Scientist: The target is a nucleotide pyrophosphohydrolase, or possibly one domain of it, from a Candidatus Pacearchaeota archaeon. The site is a helical face and the loop that follows it.

The target sequence is MDEMKIEEAQDKVDDLINHYGGYWEPLSMLARLVEEVGELSRAMNIKHGGKKAKFEGDGRDVEKELSDIIFTILAIANKEGIDLGKEFEEKILLDYEKCKGVYDNDEKKIKCTNEEF

Our 92-residue minibinder starts as SEDEELAEEVRRRVEVVERTIERYAGDPQFADVIRAARSLLRDVLELQEEIEEEEDPEVIRNNFDDIFVDLELIAVLFKAIEDVLEAELAAN

In silico complex, binder last:
Amino acid sequence: MDEMKIEEAQDKVDDLINHYGGYWEPLSMLARLVEEVGELSRAMNIKHGGKKAKFEGDGRDVEKELSDIIFTILAIANKEGIDLGKEFEEKILLDYEKCKGVYDNDEKKIKCTNEEF
Amino acid sequence: SEDEELAEEVRRRVEVVERTIERYAGDPQFADVIRAARSLLRDVLELQEEIEEEEDPEVIRNNFDDIFVDLELIAVLFKAIEDVLEAELAAN
Repeated sequence: MDEMKIEEAQDKVDDLINHYGGYWEPLSMLARLVEEVGELSRAMNIKHGGKKAKFEGDGRDVEKELSDIIFTILAIANKEGIDLGKEFEEKILLDYEKCKGVYDNDEKKIKCTNEEF
Repeated sequence: SEDEELAEEVRRRVEVVERTIERYAGDPQFADVIRAARSLLRDVLELQEEIEEEEDPEVIRNNFDDIFVDLELIAVLFKAIEDVLEAELAAN
């Protein structure tokens, strides 16, 4: 089983980027990320929406677009010195605390809400 | 009609996008941002052509949705340019 932790993914991305000449400027990484989000949006609409694929295989790119997005996010985190594993763990814990109030208040069930951010 | 109003709005926004791209196309600091904006704009223009040939209202609406997503992403790119320029002005 070849499971990869976020910290390990950041390290692998750092190794790859440094092997091929180092990090881009921050504005360039942002531009790449925004472009990849647009590509994901099109892939999602082809796969799940009403948009028809232009050619065979056109709708199979969602997993590749998500991988490209994660790569770029990991690169930005590395460049900024951010421990993404730690930040994401804290986010998960905070979101559980918000859902805890929902269960206590209703005692039965209601869906968690995360719109107040 | 609603589709005609949406199409006119798209044309207006494309004109603004094209002017903004032209304004910054020669600045190497923004070369990657302008490349990304051109890529998104190309998608918008292709979706416009698809809408003109399409008769299914649901597909037309989905194509407009895709267009507006691309236009909003372009706006994010242009905001980033403005932020850099504002920071440079404040530093001088």

Colleague: The target's face runs from nonpolar L27, A31, V34 and V37, past E35 and G38, to polar R42 and N45, with K51 and K54 in the loop. The binder meets it mainly through helices 2 and 3. Every structure and binding effect here is computed, and none is measured.

Scientist: Does L73M retain, exceed or fall short of the starting design's binding?

Colleague: It falls short in the prediction. L73, on binder helix 3, rests against the target's V34 and V37. With methionine, the binder has no reliable placement, so I can't describe new contacts. A branched leucine may fit those valines better than a longer, flexible chain. The start remains the baseline, our best design so far.

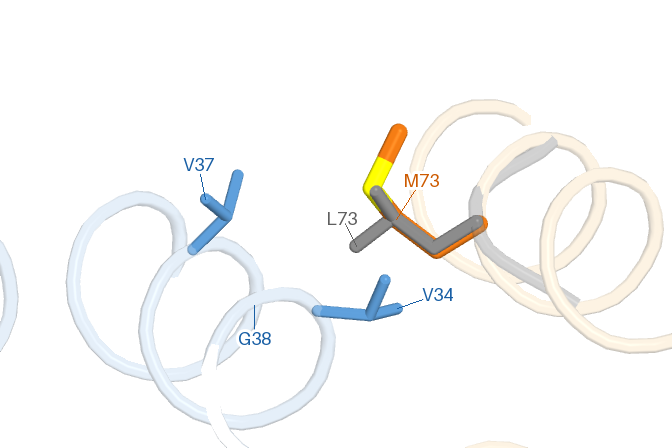
L73M is shown near V34, V37 and G38, with the old side chain gray, the new one orange and target residues blue. These views use one predicted model apiece and draw its polar contacts as dashes; some don't hold up in repeat predictions, and the text doesn't count them.

Scientist: What does E50T do to affinity?

Colleague: Nothing meaningful; predicted affinity holds steady. E50, on binder helix 2, forms a salt bridge with the target's K54, while threonine makes no lasting contact. That bridge apparently adds little here, and the baseline stays.

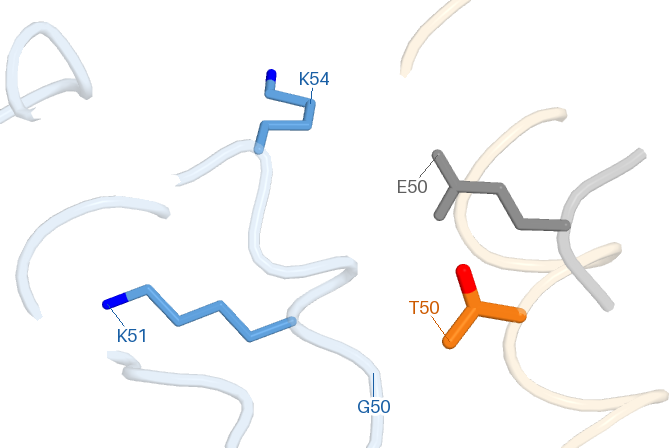
E50T is shown with the target's G50, K51 and K54.

Scientist: Should L6K/E50D be considered a gain-of-binding variant?

Colleague: Yes, it is predicted to gain binding, and becomes the baseline. Position 6, on helix 1, has no persistent target contact before or after. The shorter D50 keeps the bridge to the target's K54 and adds K51. Binder S39 also settles against target E35, E46 pairs with R42, and L47 meets K51. Better placement of the negative charge is plausible, but the substitutions come together, so neither gets sole credit.

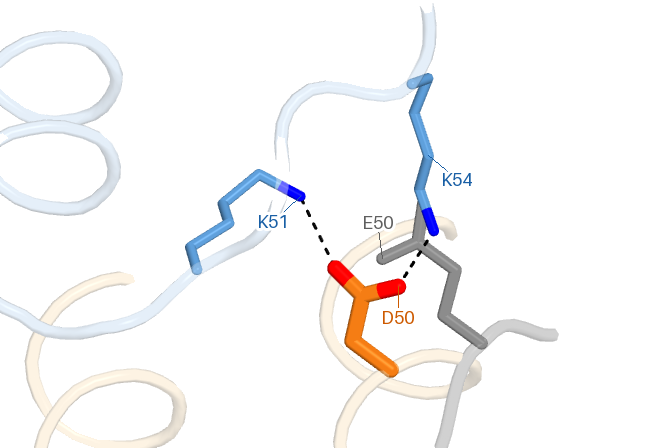
E50D is shown with the target's K51 and K54.

Scientist: Tell me whether N63Y affects binding.

Colleague: It seems to: modelled binding weakens. N63, on binder helix 3, hydrogen-bonds to the target's N45, whereas tyrosine leans on K51. Binder E46 also loses its bridge to R42, and binder N62 loses its hold on G49. The ring probably crowds a polar network suited to a small amide, so we keep N63.

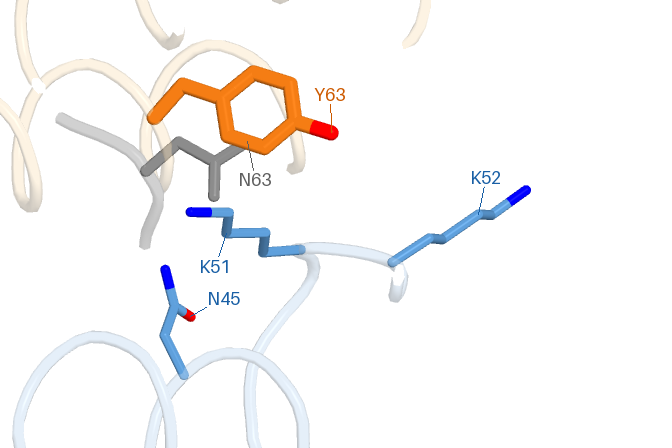
N63Y is shown with the target's N45, K51 and K52.

Scientist: How does D66E compare with the baseline?

Colleague: It exceeds it in predicted binding and is carried forward. D66, on binder helix 3, hydrogen-bonds to the target's S41 and N45. Glutamate gives up S41, keeps the N45 bond and lies against R42. The extra methylene may let it reach along the arginine while still serving N45.

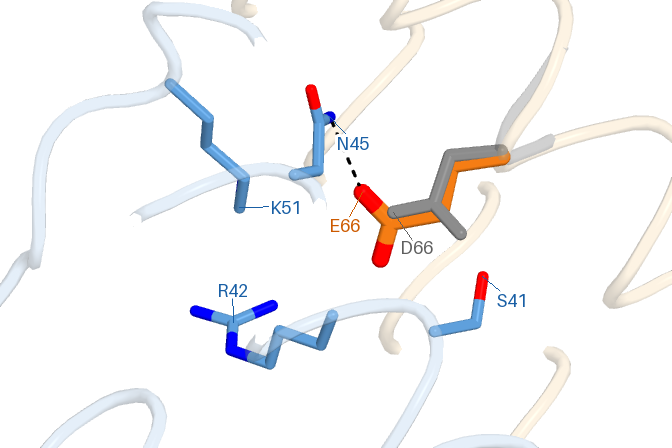
D66E is shown with the target's S41, R42, N45 and K51.

Scientist: What does F30V/E46Y do to affinity?

Colleague: It lowers predicted affinity sharply. F30, in a binder loop, covers the target's L27, which valine only grazes. On helix 2, Y46 still touches target K54 but cannot keep glutamate's bridge to R42. Target K51 trades binder D50 for D43 and E66. Lost nonpolar cover and lost charge pairing could each contribute, and neither substitution is kept.

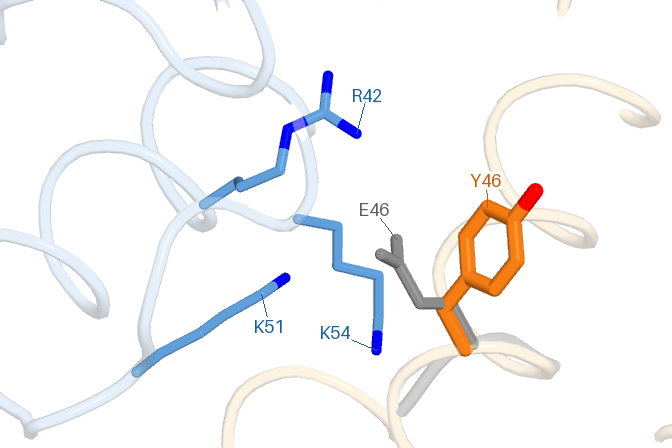
E46Y is shown with the target's R42, K51 and K54.

Scientist: Is E66Q a gain-of-binding variant?

Colleague: No, it is neutral in the prediction. Glutamine keeps the hydrogen bond to the target's N45 and fits against S41, R42 and N45, while binder E46 gains a bridge to K51. This suggests that length and hydrogen bonding matter more than charge at 66. The baseline retains E66.

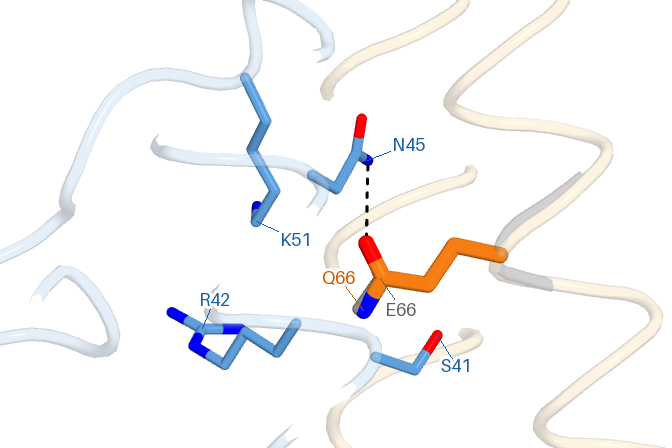
E66Q is shown with the target's S41, R42, N45 and K51.

Scientist: Does L77E affect binding?

Colleague: It appears to: computed binding weakens. Position 77, on binder helix 3, sits against the target's A31 and V34 with either residue, and binder A36 even gains contact with E35. The likely cost is a carboxylate partly withdrawn from water, beside nonpolar groups that cannot compensate it. L77 stays.

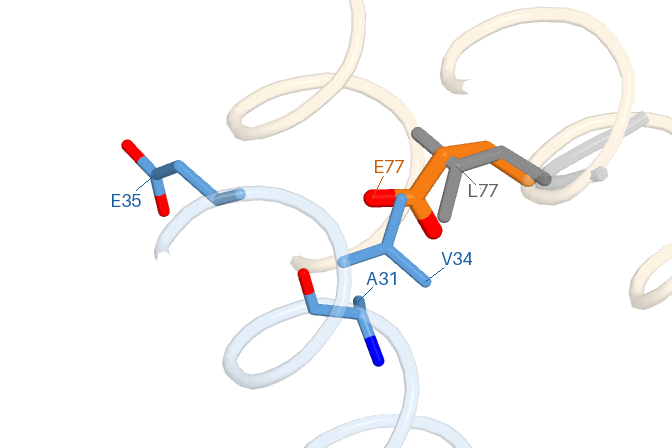
L77E is shown with the target's A31, V34 and E35.

Scientist: Does V33Y/N63Y retain, exceed or fall short of the baseline's binding?

Colleague: It is predicted to fall far short, and is dropped. In the baseline, V33 on binder helix 2 touches the target's L27, and N63 bonds to N45. With the tyrosines, the complex is too uncertain to read contacts from. N63Y is unfavorable alone on an earlier baseline, and bulk at 33 may add to that, though its share is unknown.

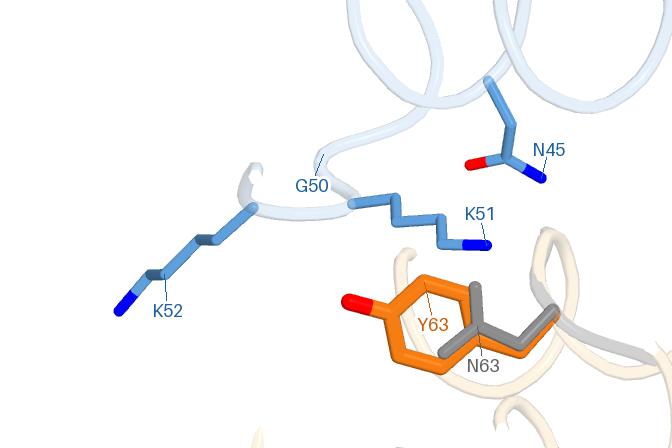
N63Y is shown with the target's N45, G50, K51 and K52.

Scientist: What happens to affinity with V84Y?

Colleague: Predicted affinity holds steady. V84, on binder helix 3, just brushes the target's L27, and tyrosine finds no stable partner. The position seems peripheral, and the baseline is unchanged.

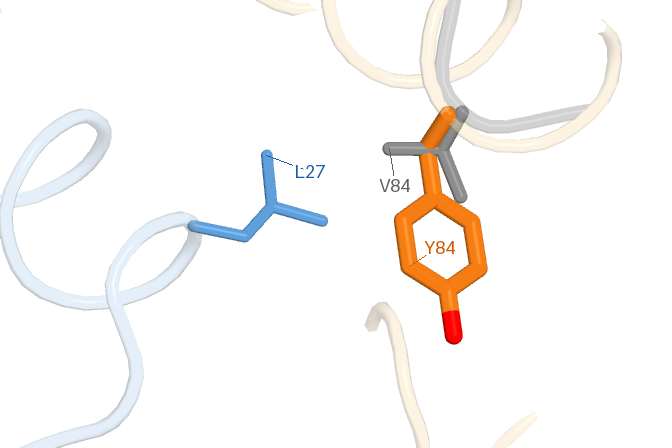
V84Y is shown with the target's L27.

Scientist: Should D43F count as a gain-of-binding variant?

Colleague: Yes, it gains predicted binding and becomes the baseline. D43, on binder helix 2, forms a salt bridge with the target's R42. Phenylalanine instead lies across G38, E39 and R42, and binder E46 picks up a bridge to K51. Glycine leaves an open patch on a helix, and the neighboring long side chains have nonpolar stems. Covering that surface may be worth more than an exposed charge pair, especially as E46 still pairs with R42.

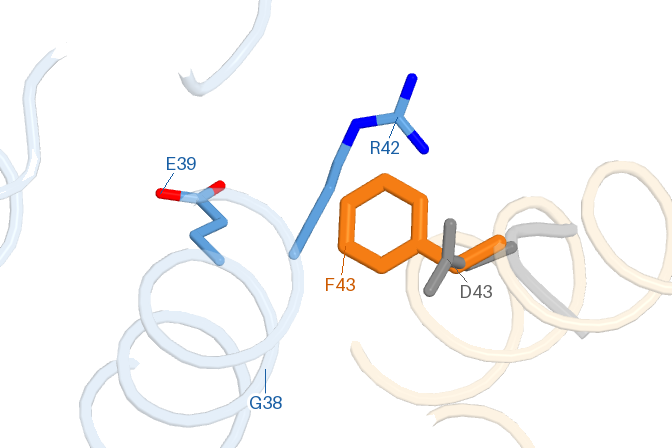
D43F is shown with the target's G38, E39 and R42.

Scientist: Tell me whether V69I/E72D changes binding.

Colleague: It doesn't appear to in the model. Both positions are on binder helix 3. Isoleucine at 69 skims the target's S41 just as valine does, and neither acid at 72 engages the target consistently. The baseline stands.

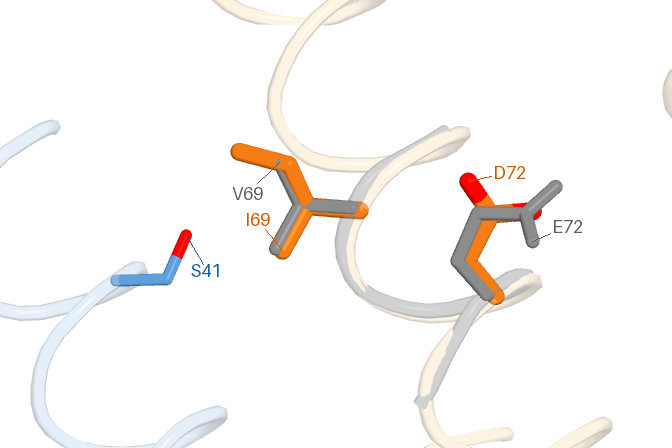
V69I/E72D is shown with the target's S41.

Scientist: Where does N62L/N63P stand against the baseline?

Colleague: Far below it in predicted binding. Binder N62 hydrogen-bonds to the backbone of target G49, which leucine cannot do; it only grazes N45, G49 and G50. P63 loses the bond to N45, and proline may also distort helix 3. Binder E46 loses contact with K51 and K54, and a new bond from E66 to the R42 backbone evidently doesn't compensate. I can't divide the blame, and both asparagines stay.

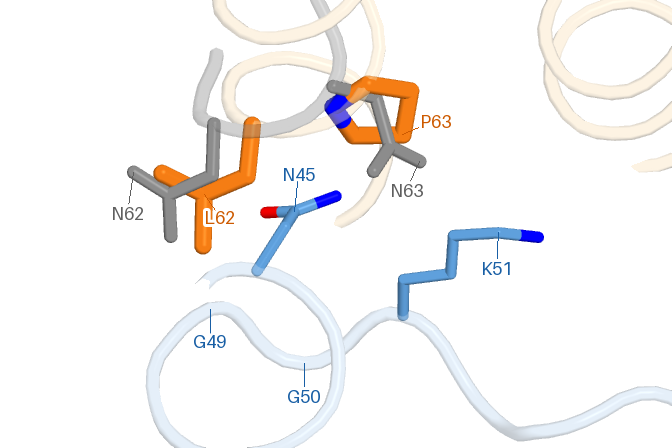
N62L/N63P is shown with the target's N45, G49, G50 and K51.

Scientist: What does V69I do to affinity by itself?

Colleague: Nothing meaningful in the prediction. The added methyl leaves only the same faint touch on the target's S41, so we keep V69.

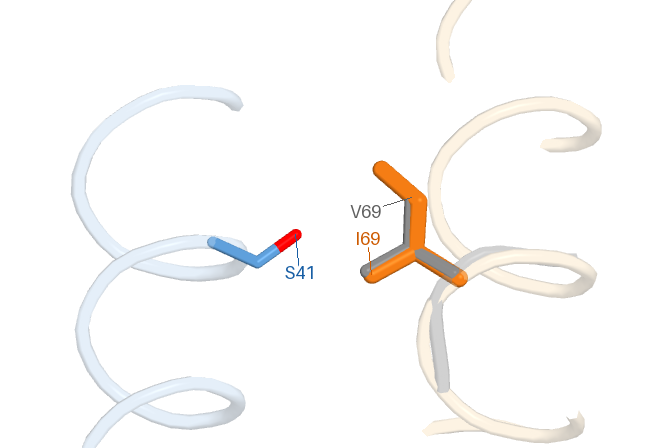
V69I is shown with the target's S41.

Scientist: Is E46R/E66I a gain-of-binding variant?

Colleague: No, it is predicted to lose a great deal of binding. Binder E46 bridges to the target's R42 and K51 and touches K54, although it is close to the like-charged D58. Arginine holds none of these contacts, plausibly because the basic residues repel it. I66 touches target N45 but cannot hydrogen-bond to it, and leaves R42. Binder L47 also comes off K51. Either substitution could be responsible, and neither is adopted.

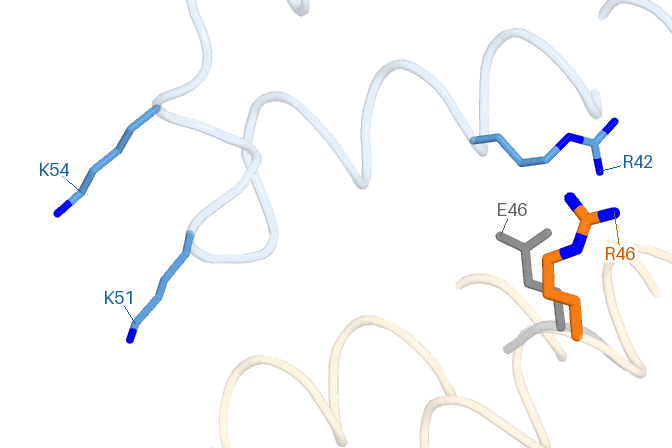
E46R is shown with the target's R42, K51 and K54.

Scientist: Does D70N affect how the binder binds?

Colleague: Not noticeably, by the prediction. D70, on binder helix 3, has marginal contact with the target's G38 and S41. Asparagine just reaches G38, while binder E66 moves against S41. The charge seems dispensable, but the baseline stays as it is.

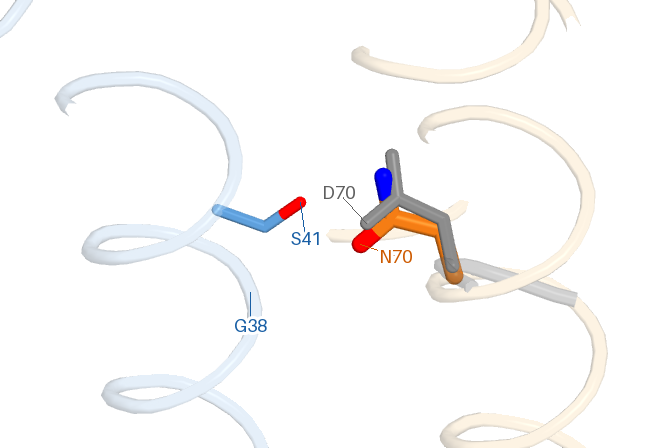
D70N is shown with the target's G38 and S41.

Scientist: Does D50Y retain, exceed or fall short of the baseline's binding?

Colleague: It falls short in modelled binding. Binder D50 pairs with the target's K51 and K54. Tyrosine instead rests on K51 and hydrogen-bonds to the backbone of target G50 and K52. Binder E46 slips off K54, and E66 shifts from R42 toward N45. Since threonine removes the charge harmlessly in the starting design, the cost may involve the ring displacing its neighbors as well as the lost pairing. D50 stays.

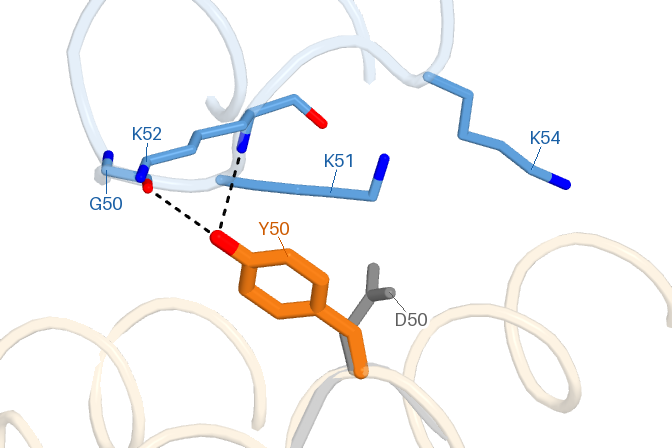
D50Y is shown with the target's G50, K51, K52 and K54.

Scientist: What does E15A do to affinity?

Colleague: Expected affinity barely moves. Position 15, on binder helix 1, has no regular target contact with either side chain, so the baseline keeps E15.

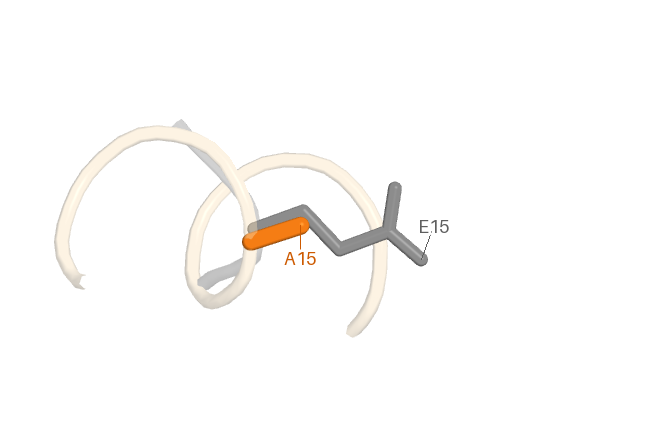
E15A is shown with no target residue near enough to draw.

Scientist: Should E58Q be considered a gain-of-binding variant?

Colleague: No, predicted binding is neutral. Neither glutamate nor glutamine holds on to the target from this spot on binder helix 3, and the substitution is not kept.

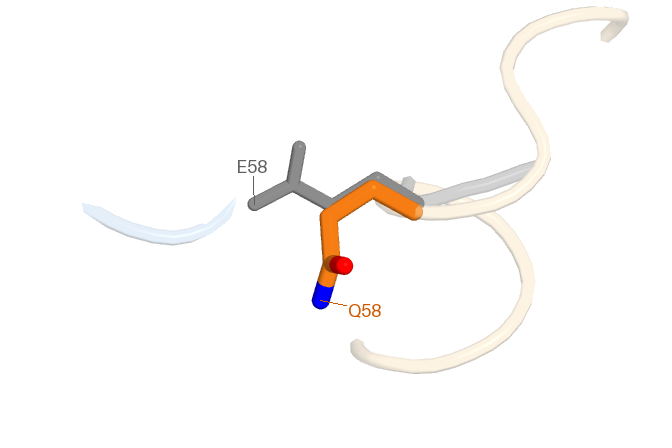
E58Q is shown with no target residue close enough to draw.

Scientist: Which design is best overall?

Colleague: The one carrying L6K/D43F/E50D/D66E. Its predicted binding is far better than the start's, and its interface is modelled with confidence.

Its sequence is SEDEEKAEEVRRRVEVVERTIERYAGDPQFADVIRAARSLLRFVLELQEDIEEEEDPEVIRNNFDEIFVDLELIAVLFKAIEDVLEAELAAN

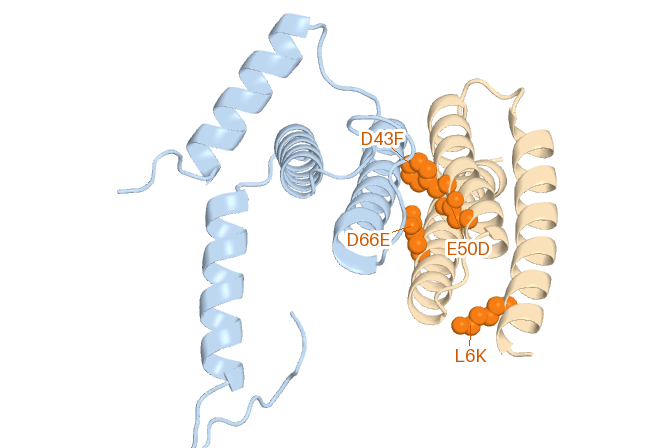
The whole final complex is shown with the target pale blue, the binder pale orange and the side chains that differ from the start as orange spheres.

Scientist: So what does this target want from a binder?

Colleague: The predictions favor nonpolar cover along the helical face. Binder L73 and L77 sit over target A31, V34 and V37, F30 and V33 meet L27, and an aromatic ring at 43 spans G38, E39 and R42. Binder D32, R35 and S39 add polar contacts to S28 and E35, though no variant tests them.

Toward the loop, they favor acids at binder 46 and 50 facing target R42, K51 and K54, asparagines at 62 and 63 for the G49 backbone and N45, and a glutamate or glutamine at 66 to reach R42 and N45. The support for 30, 33, 46 and 62 comes only from paired substitutions, as does the advantage of aspartate over glutamate at 50.

They argue against methionine at 73, an acid at 77, tyrosine at 50 or 63, and variants that strip out the polar network around N45. The substitutions tried at 15, 58, 69, 70, 72 and 84 make little predicted difference.